# Nanobody interface with an Oceanirhabdus DUF3343 domain-containing protein

The surface covered by this nanobody on the Oceanirhabdus DUF3343 domain-containing protein spanned a helical face, nearby strands and adjoining loops, with nonpolar side chains set among polar and charged ones. Nothing here was measured experimentally; both structures and binding effects were computed.

Target sequence: MDKIYLITFKNTHDAIKGESIANKKNVKVRVMPTPTKITKSCGISLEMNHENMLILKEEIKKEKMNINNIYLIKNGEYISSEIDNI

Starting nanobody (VHH, 118 residues): EVQLVESGGGLVQPGGSLRLSCAASGYTNSDYDAGWYRQAPGKGREFVAAIISDGRTLYADSVKGRFTISRDNSKNTVYLQMNSLRAEDTAVYYCAAERYYDDEDPYWGQGTQVTVSS

Residues were numbered sequentially along each chain, without an antibody numbering scheme. Each mutant was made from the baseline, meaning the best binder so far.

At the start, binder I52, R56 and L58 in CDR2 gathered around target I16 on the helical face, while E98 and Y100 in CDR3 met target T12 and H13. In the framework, F47 lay against target V31 and I44, E46 against target P33, and D61 against target R30 and V31. Binder Y37, R45 and W108 touched target C42.

## CDR2 and CDR3 along the helical face

E98Q was predicted to make the nanobody bind far worse. Binder E98 had hydrogen-bonded to target T12, including its backbone, and the mutant could not be placed reliably on the target. Glutamine is similar in size but neutral, which suggested that this site preferred a charged hydrogen-bond acceptor.

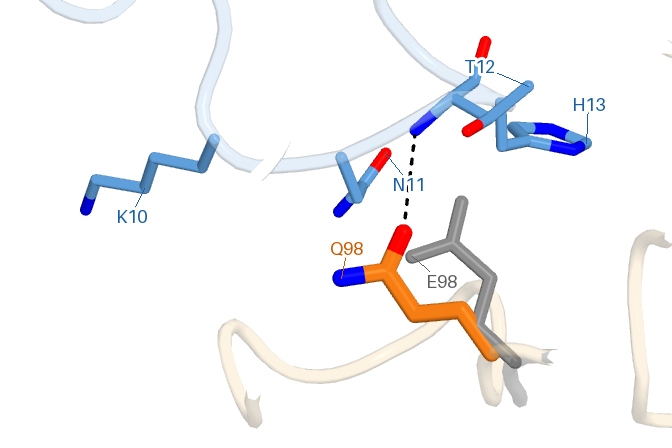
E98Q, with the old side chain in gray, the new one in orange, and target K10, N11, T12 and H13 in blue. Each close-up shows one of several predicted models, with close polar atoms joined by dashes; a bond that most other predictions lack is treated as absent in the text.

Scoring I52L+Y100I suggested much poorer binding. Binder I52 had rested against target H13 and I16, and binder Y100 against the same histidine. No dependable complex emerged afterward. Reshaping both neighbors of that histidine may have spoiled the fit, but neither replacement could be blamed individually.

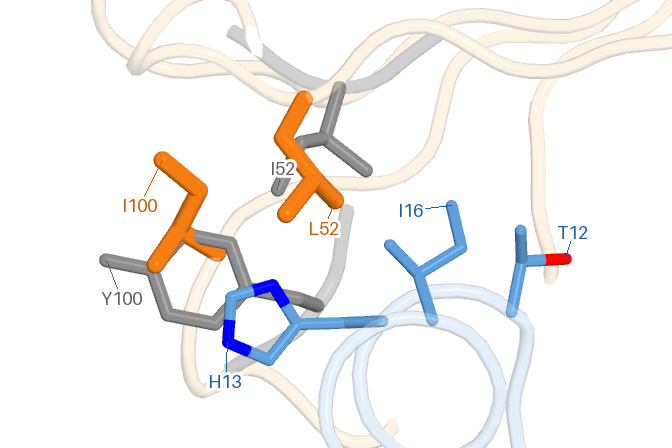
I52L+Y100I beside target T12, H13 and I16.

Against the baseline, R56G was predicted to leave a far poorer binder. Binder R56 had leaned on target I16, and the mutant's position was uncertain. Arginine has a long carbon stem that can cover a nonpolar neighbor; glycine removed that cover and may also have loosened CDR2.

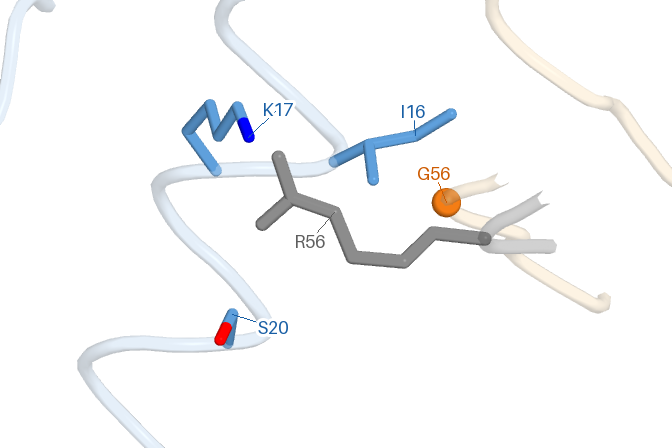
R56G near target I16, K17 and S20.

R56G+L58R also made the modelled binding far worse. Binder L58 had spanned target A15, I16, E19, V31 and I44, and no convincing arrangement replaced those contacts. Arginine might fit this largely nonpolar patch poorly, but R56G alone had already produced a large loss, so the effect of L58R remained unknown.

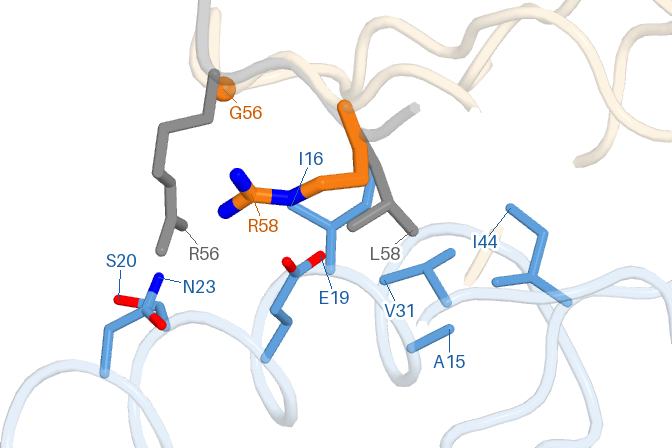
R56G+L58R with target A15, I16, E19, S20, V31 and I44.

The calculation for Y59H suggested better binding, and this mutant became the baseline. Both tyrosine and histidine at this CDR2 position only grazed target V31, while neighboring binder L58 lost its contact with target I44. The contacts did not explain the gain.

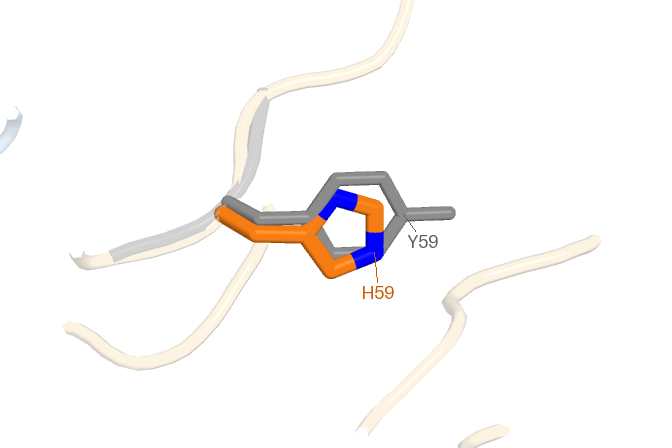
Y59H, with no target residue close enough to be drawn.

Relative to that baseline, I52W+Y100Q was expected to be a much poorer binder. Binder I52 and Y100 had both met target H13, and the model could not settle on a complex for the mutant. Tryptophan may have crowded the helical face, or glutamine may have offered less contact than the tyrosine ring.

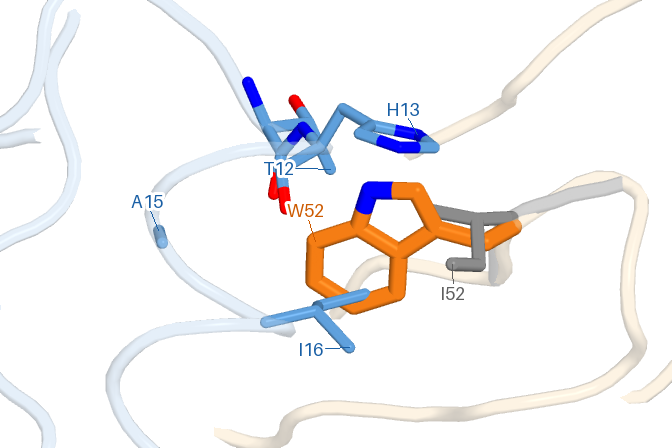
I52W laid onto the earlier design's pose, beside target T12, H13, A15 and I16.

## The helix-to-strand patch and its neighbors

L58M+Y100Q was predicted to make the nanobody bind worse. Binder M58 kept leucine's contacts with target A15, I16, E19 and V31, whereas binder Q100 lost target H13 and found no lasting partner. That loss offered a plausible explanation, although the more flexible methionine could also have carried a cost.

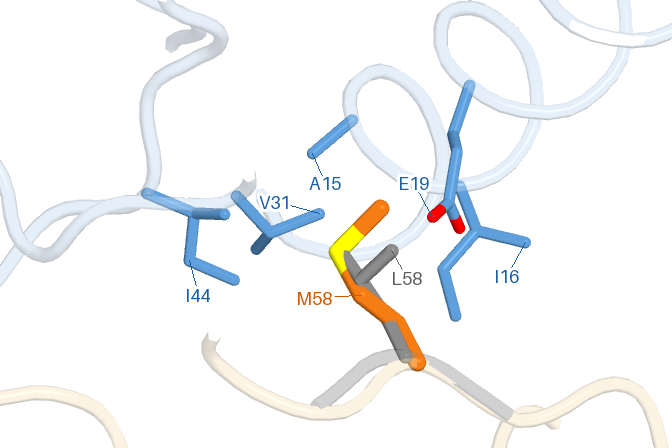
L58M among target A15, I16, E19, V31 and I44.

Scoring R56L+L58F pointed to far poorer binding. In this baseline, binder R56 both touched target I16 and hydrogen-bonded to target S20, while binder L58 lay between helix and strand. The mutant had no trustworthy placement. Leucine's side chain could not supply the hydrogen bond, and phenylalanine may have been too bulky for the patch.

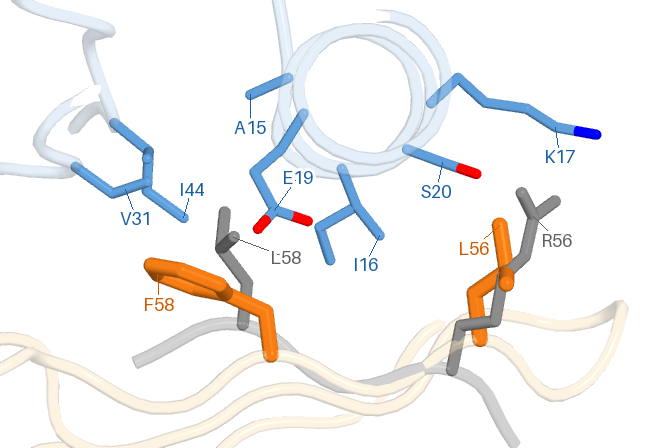
R56L+L58F with target A15, I16, E19, S20, V31 and I44.

Against the baseline, T57N was predicted to leave binding about the same, and it was not carried forward. Either side chain only brushed target I16, consistent with a peripheral position that tolerated an exchange of small polar residues.

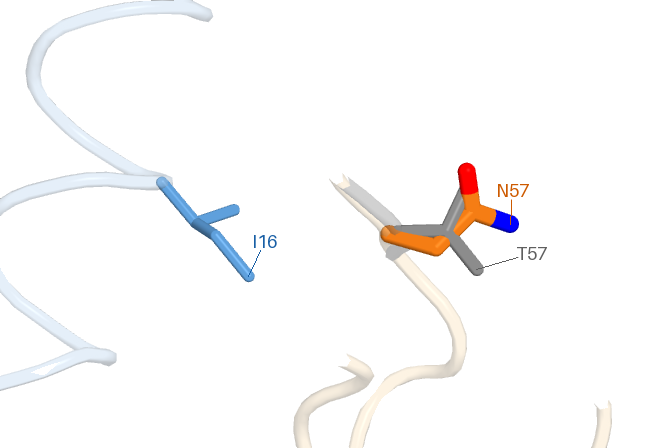
T57N next to target I16.

L58I+Y100N made the computed binding better, and both replacements joined Y59H in the baseline. Binder I58 kept leucine's contacts and regained target I44, while binder N100 stayed against target H13. That histidine also gained a hydrogen bond from binder D33 and contact with binder Y101, and binder K64 formed a salt bridge with target E19. Hydrogen bonds were lost between binder R56 and target S20, and between binder E98 and the backbone of target T12.

Isoleucine branches closer to the backbone than leucine and may have fitted the patch better, while the smaller asparagine may have let neighbors approach the histidine. Their contributions could not be separated.

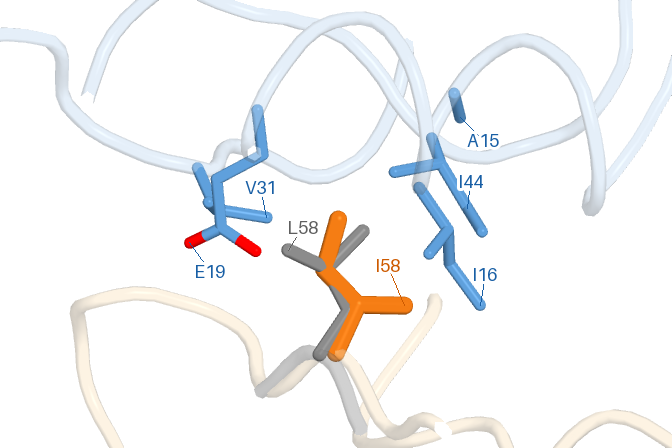
L58I among target A15, I16, E19, V31 and I44.

## The CDR3 rim

Evaluation of D103S+P106E suggested essentially unchanged binding in the model, so the baseline stood. Binder D103 had rested against target K10, and serine instead hydrogen-bonded to that residue's backbone. Binder position 106 had no persistent contact before or after. The new hydrogen bond brought no evident net benefit, perhaps because water competes well at an interface's edge.

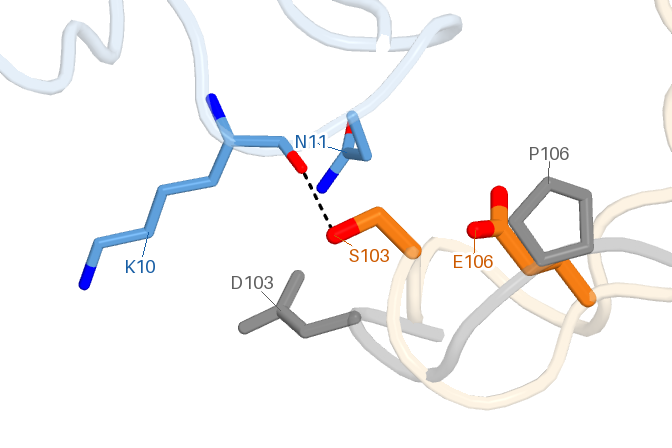
D103S+P106E with target K10 and N11.

Compared with the baseline, R56I+Y101A was predicted to be a poorer binder. Binder I56 still covered target I16, but binder A101 no longer reached target H13 as tyrosine had. The salt bridge from binder K64 to target E19 also disappeared, although binder E98 recovered its bond to the backbone of target T12. The losses may have outweighed that recovery; neither replacement was tested alone.

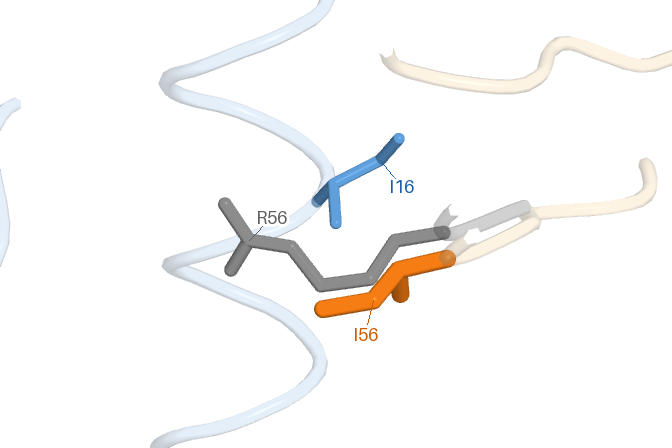
R56I beside target I16.

## Around target T12 and H13

D33Y+A50Y was predicted to make the nanobody bind far worse. Binder D33 in CDR1 had hydrogen-bonded to target H13, and A50 in CDR2 had lightly touched target T12 and I44. No reliable complex was obtained. Two large rings probably needed more room than these small residues had occupied.

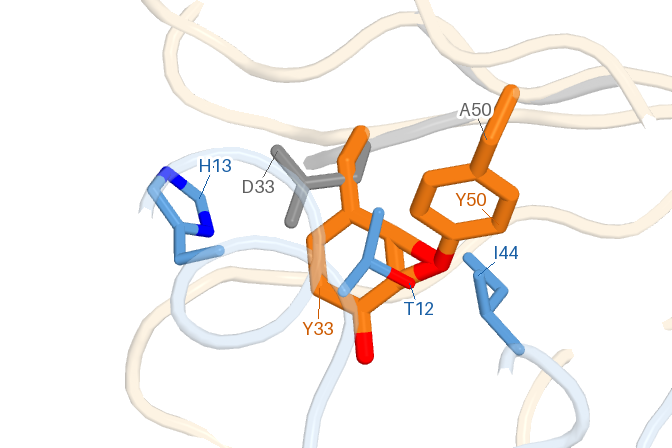
D33Y+A50Y laid onto the earlier design's pose, with target T12, H13 and I44.

Scoring A50K+N100L suggested much poorer binding. Binder A50 had sat just within reach of target T12 and I44, with binder N100 against target H13; the mutant's contacts could not be established. Lysine may have forced length and charge into a tight space, while leucine removed a polar group beside the histidine.

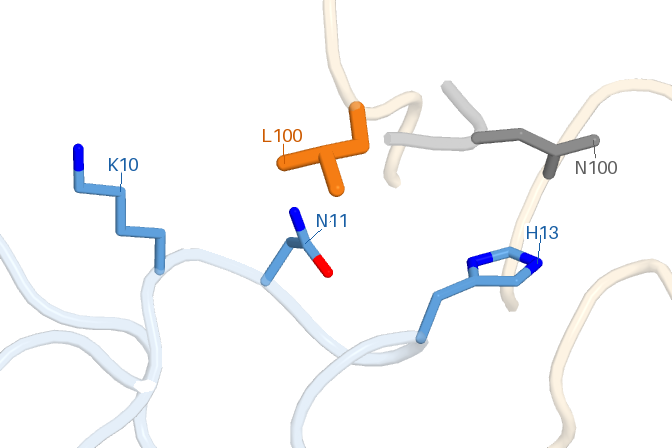
N100L laid onto the earlier design's pose, near target K10, N11 and H13.

Against the baseline, D33N+Y101H was expected to leave a far poorer binder. Both original residues had engaged target H13, through a hydrogen bond and side-chain contact respectively, and the mutant's placement was unresolved. Losing aspartate's charge while shrinking the aromatic ring may have weakened the support around that histidine, however conservative each replacement looked.

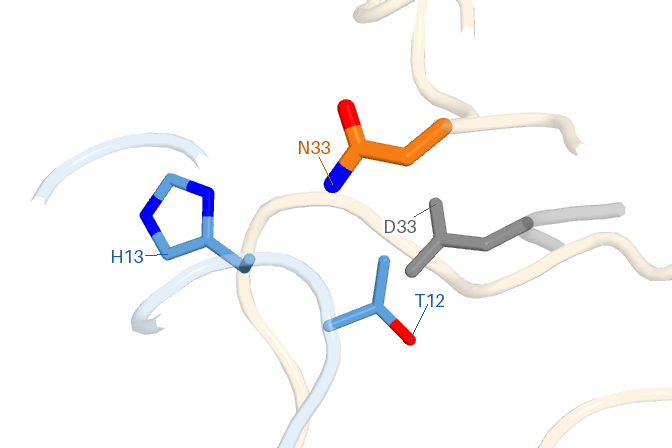
D33N beside target T12 and H13.

## CDR2 beside target I16

I52N+T57N made the predicted binding better, and both replacements entered the baseline. Binder I52 had lain against target H13 and I16, whereas asparagine only skimmed the latter. Binder position 57 kept a faint contact with target E19 and lost one with target I16. Binder D33 and E98 now pressed against target T12, and the glutamate regained its bond to that residue's backbone. In exchange, the earlier hydrogen bond from binder D33 to target H13 was lost, as were binder Y101's contact with that histidine and binder K64's salt bridge.

The gain may have come from a closer fit around target T12. T57N alone had been neutral on an earlier baseline, which hinted at a role for I52N without isolating it.

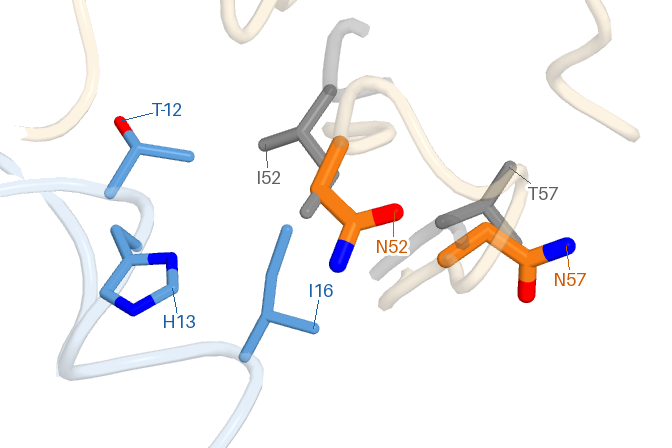
I52N+T57N with target T12, H13 and I16.

Scoring I58N+D103G suggested far poorer binding. Binder I58 had contacted target I16, E19, V31 and I44, while binder D103 had only grazed target N11. The mutant could not be positioned with confidence. A polar amide in the largely nonpolar patch seemed the likelier cause, although glycine could also have loosened CDR3.

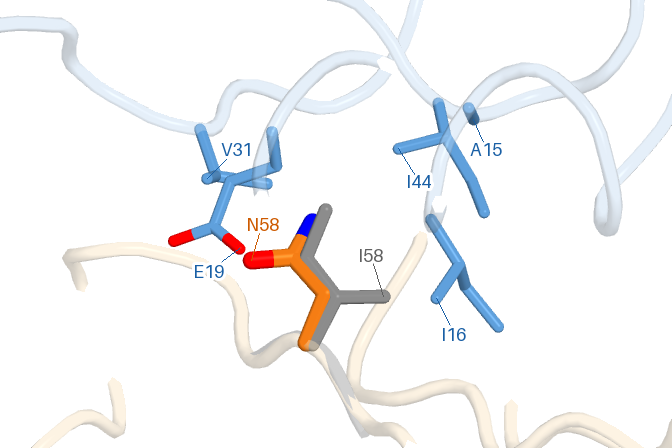
I58N laid onto the earlier design's pose, among target A15, I16, E19, V31 and I44.

## The whole interface

The best design carried I52N+T57N+L58I+Y59H+Y100N. It was predicted to bind far better than the starting nanobody, and its interface was modelled with confidence.

Final sequence: EVQLVESGGGLVQPGGSLRLSCAASGYTNSDYDAGWYRQAPGKGREFVAAINSDGRNIHADSVKGRFTISRDNSKNTVYLQMNSLRAEDTAVYYCAAERNYDDEDPYWGQGTQVTVSS

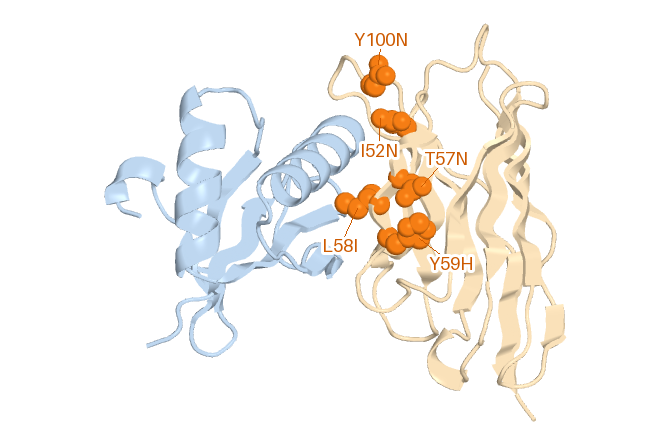
The final complex, with the target in pale blue, the binder in pale orange, and side chains that differ from the start as orange spheres.

On the helical face, the predictions favored acidic residues at binder positions 33 and 98. In the final model both lay against target T12, with binder E98 hydrogen-bonded to it and binder D33 to the backbone of target H13. Compact, polar asparagines at binder positions 52 and 100 suited this region, though each arrived with another replacement. Histidine was favored over tyrosine at binder position 59, for no clear structural reason.

Between helix and strand, the predictions favored a branched nonpolar residue at binder position 58, reaching target I16, V31 and I44, with binder R56 also covering target I16. The framework completed the interface: binder F47 met target V31, P33 and I44, binder E46 met target P33, and binder D61 formed a salt bridge with target R30 and a backbone hydrogen bond with target V31. These framework positions were never varied.

The predictions argued against glutamine at binder position 98 and glycine at 56. On the less direct evidence of paired replacements, they also disfavored bulky residues at binder positions 33, 50 and 52, loss of the charge at 33, asparagine or phenylalanine at 58, glutamine or aliphatic residues at 100, and removal of the tyrosine at 101.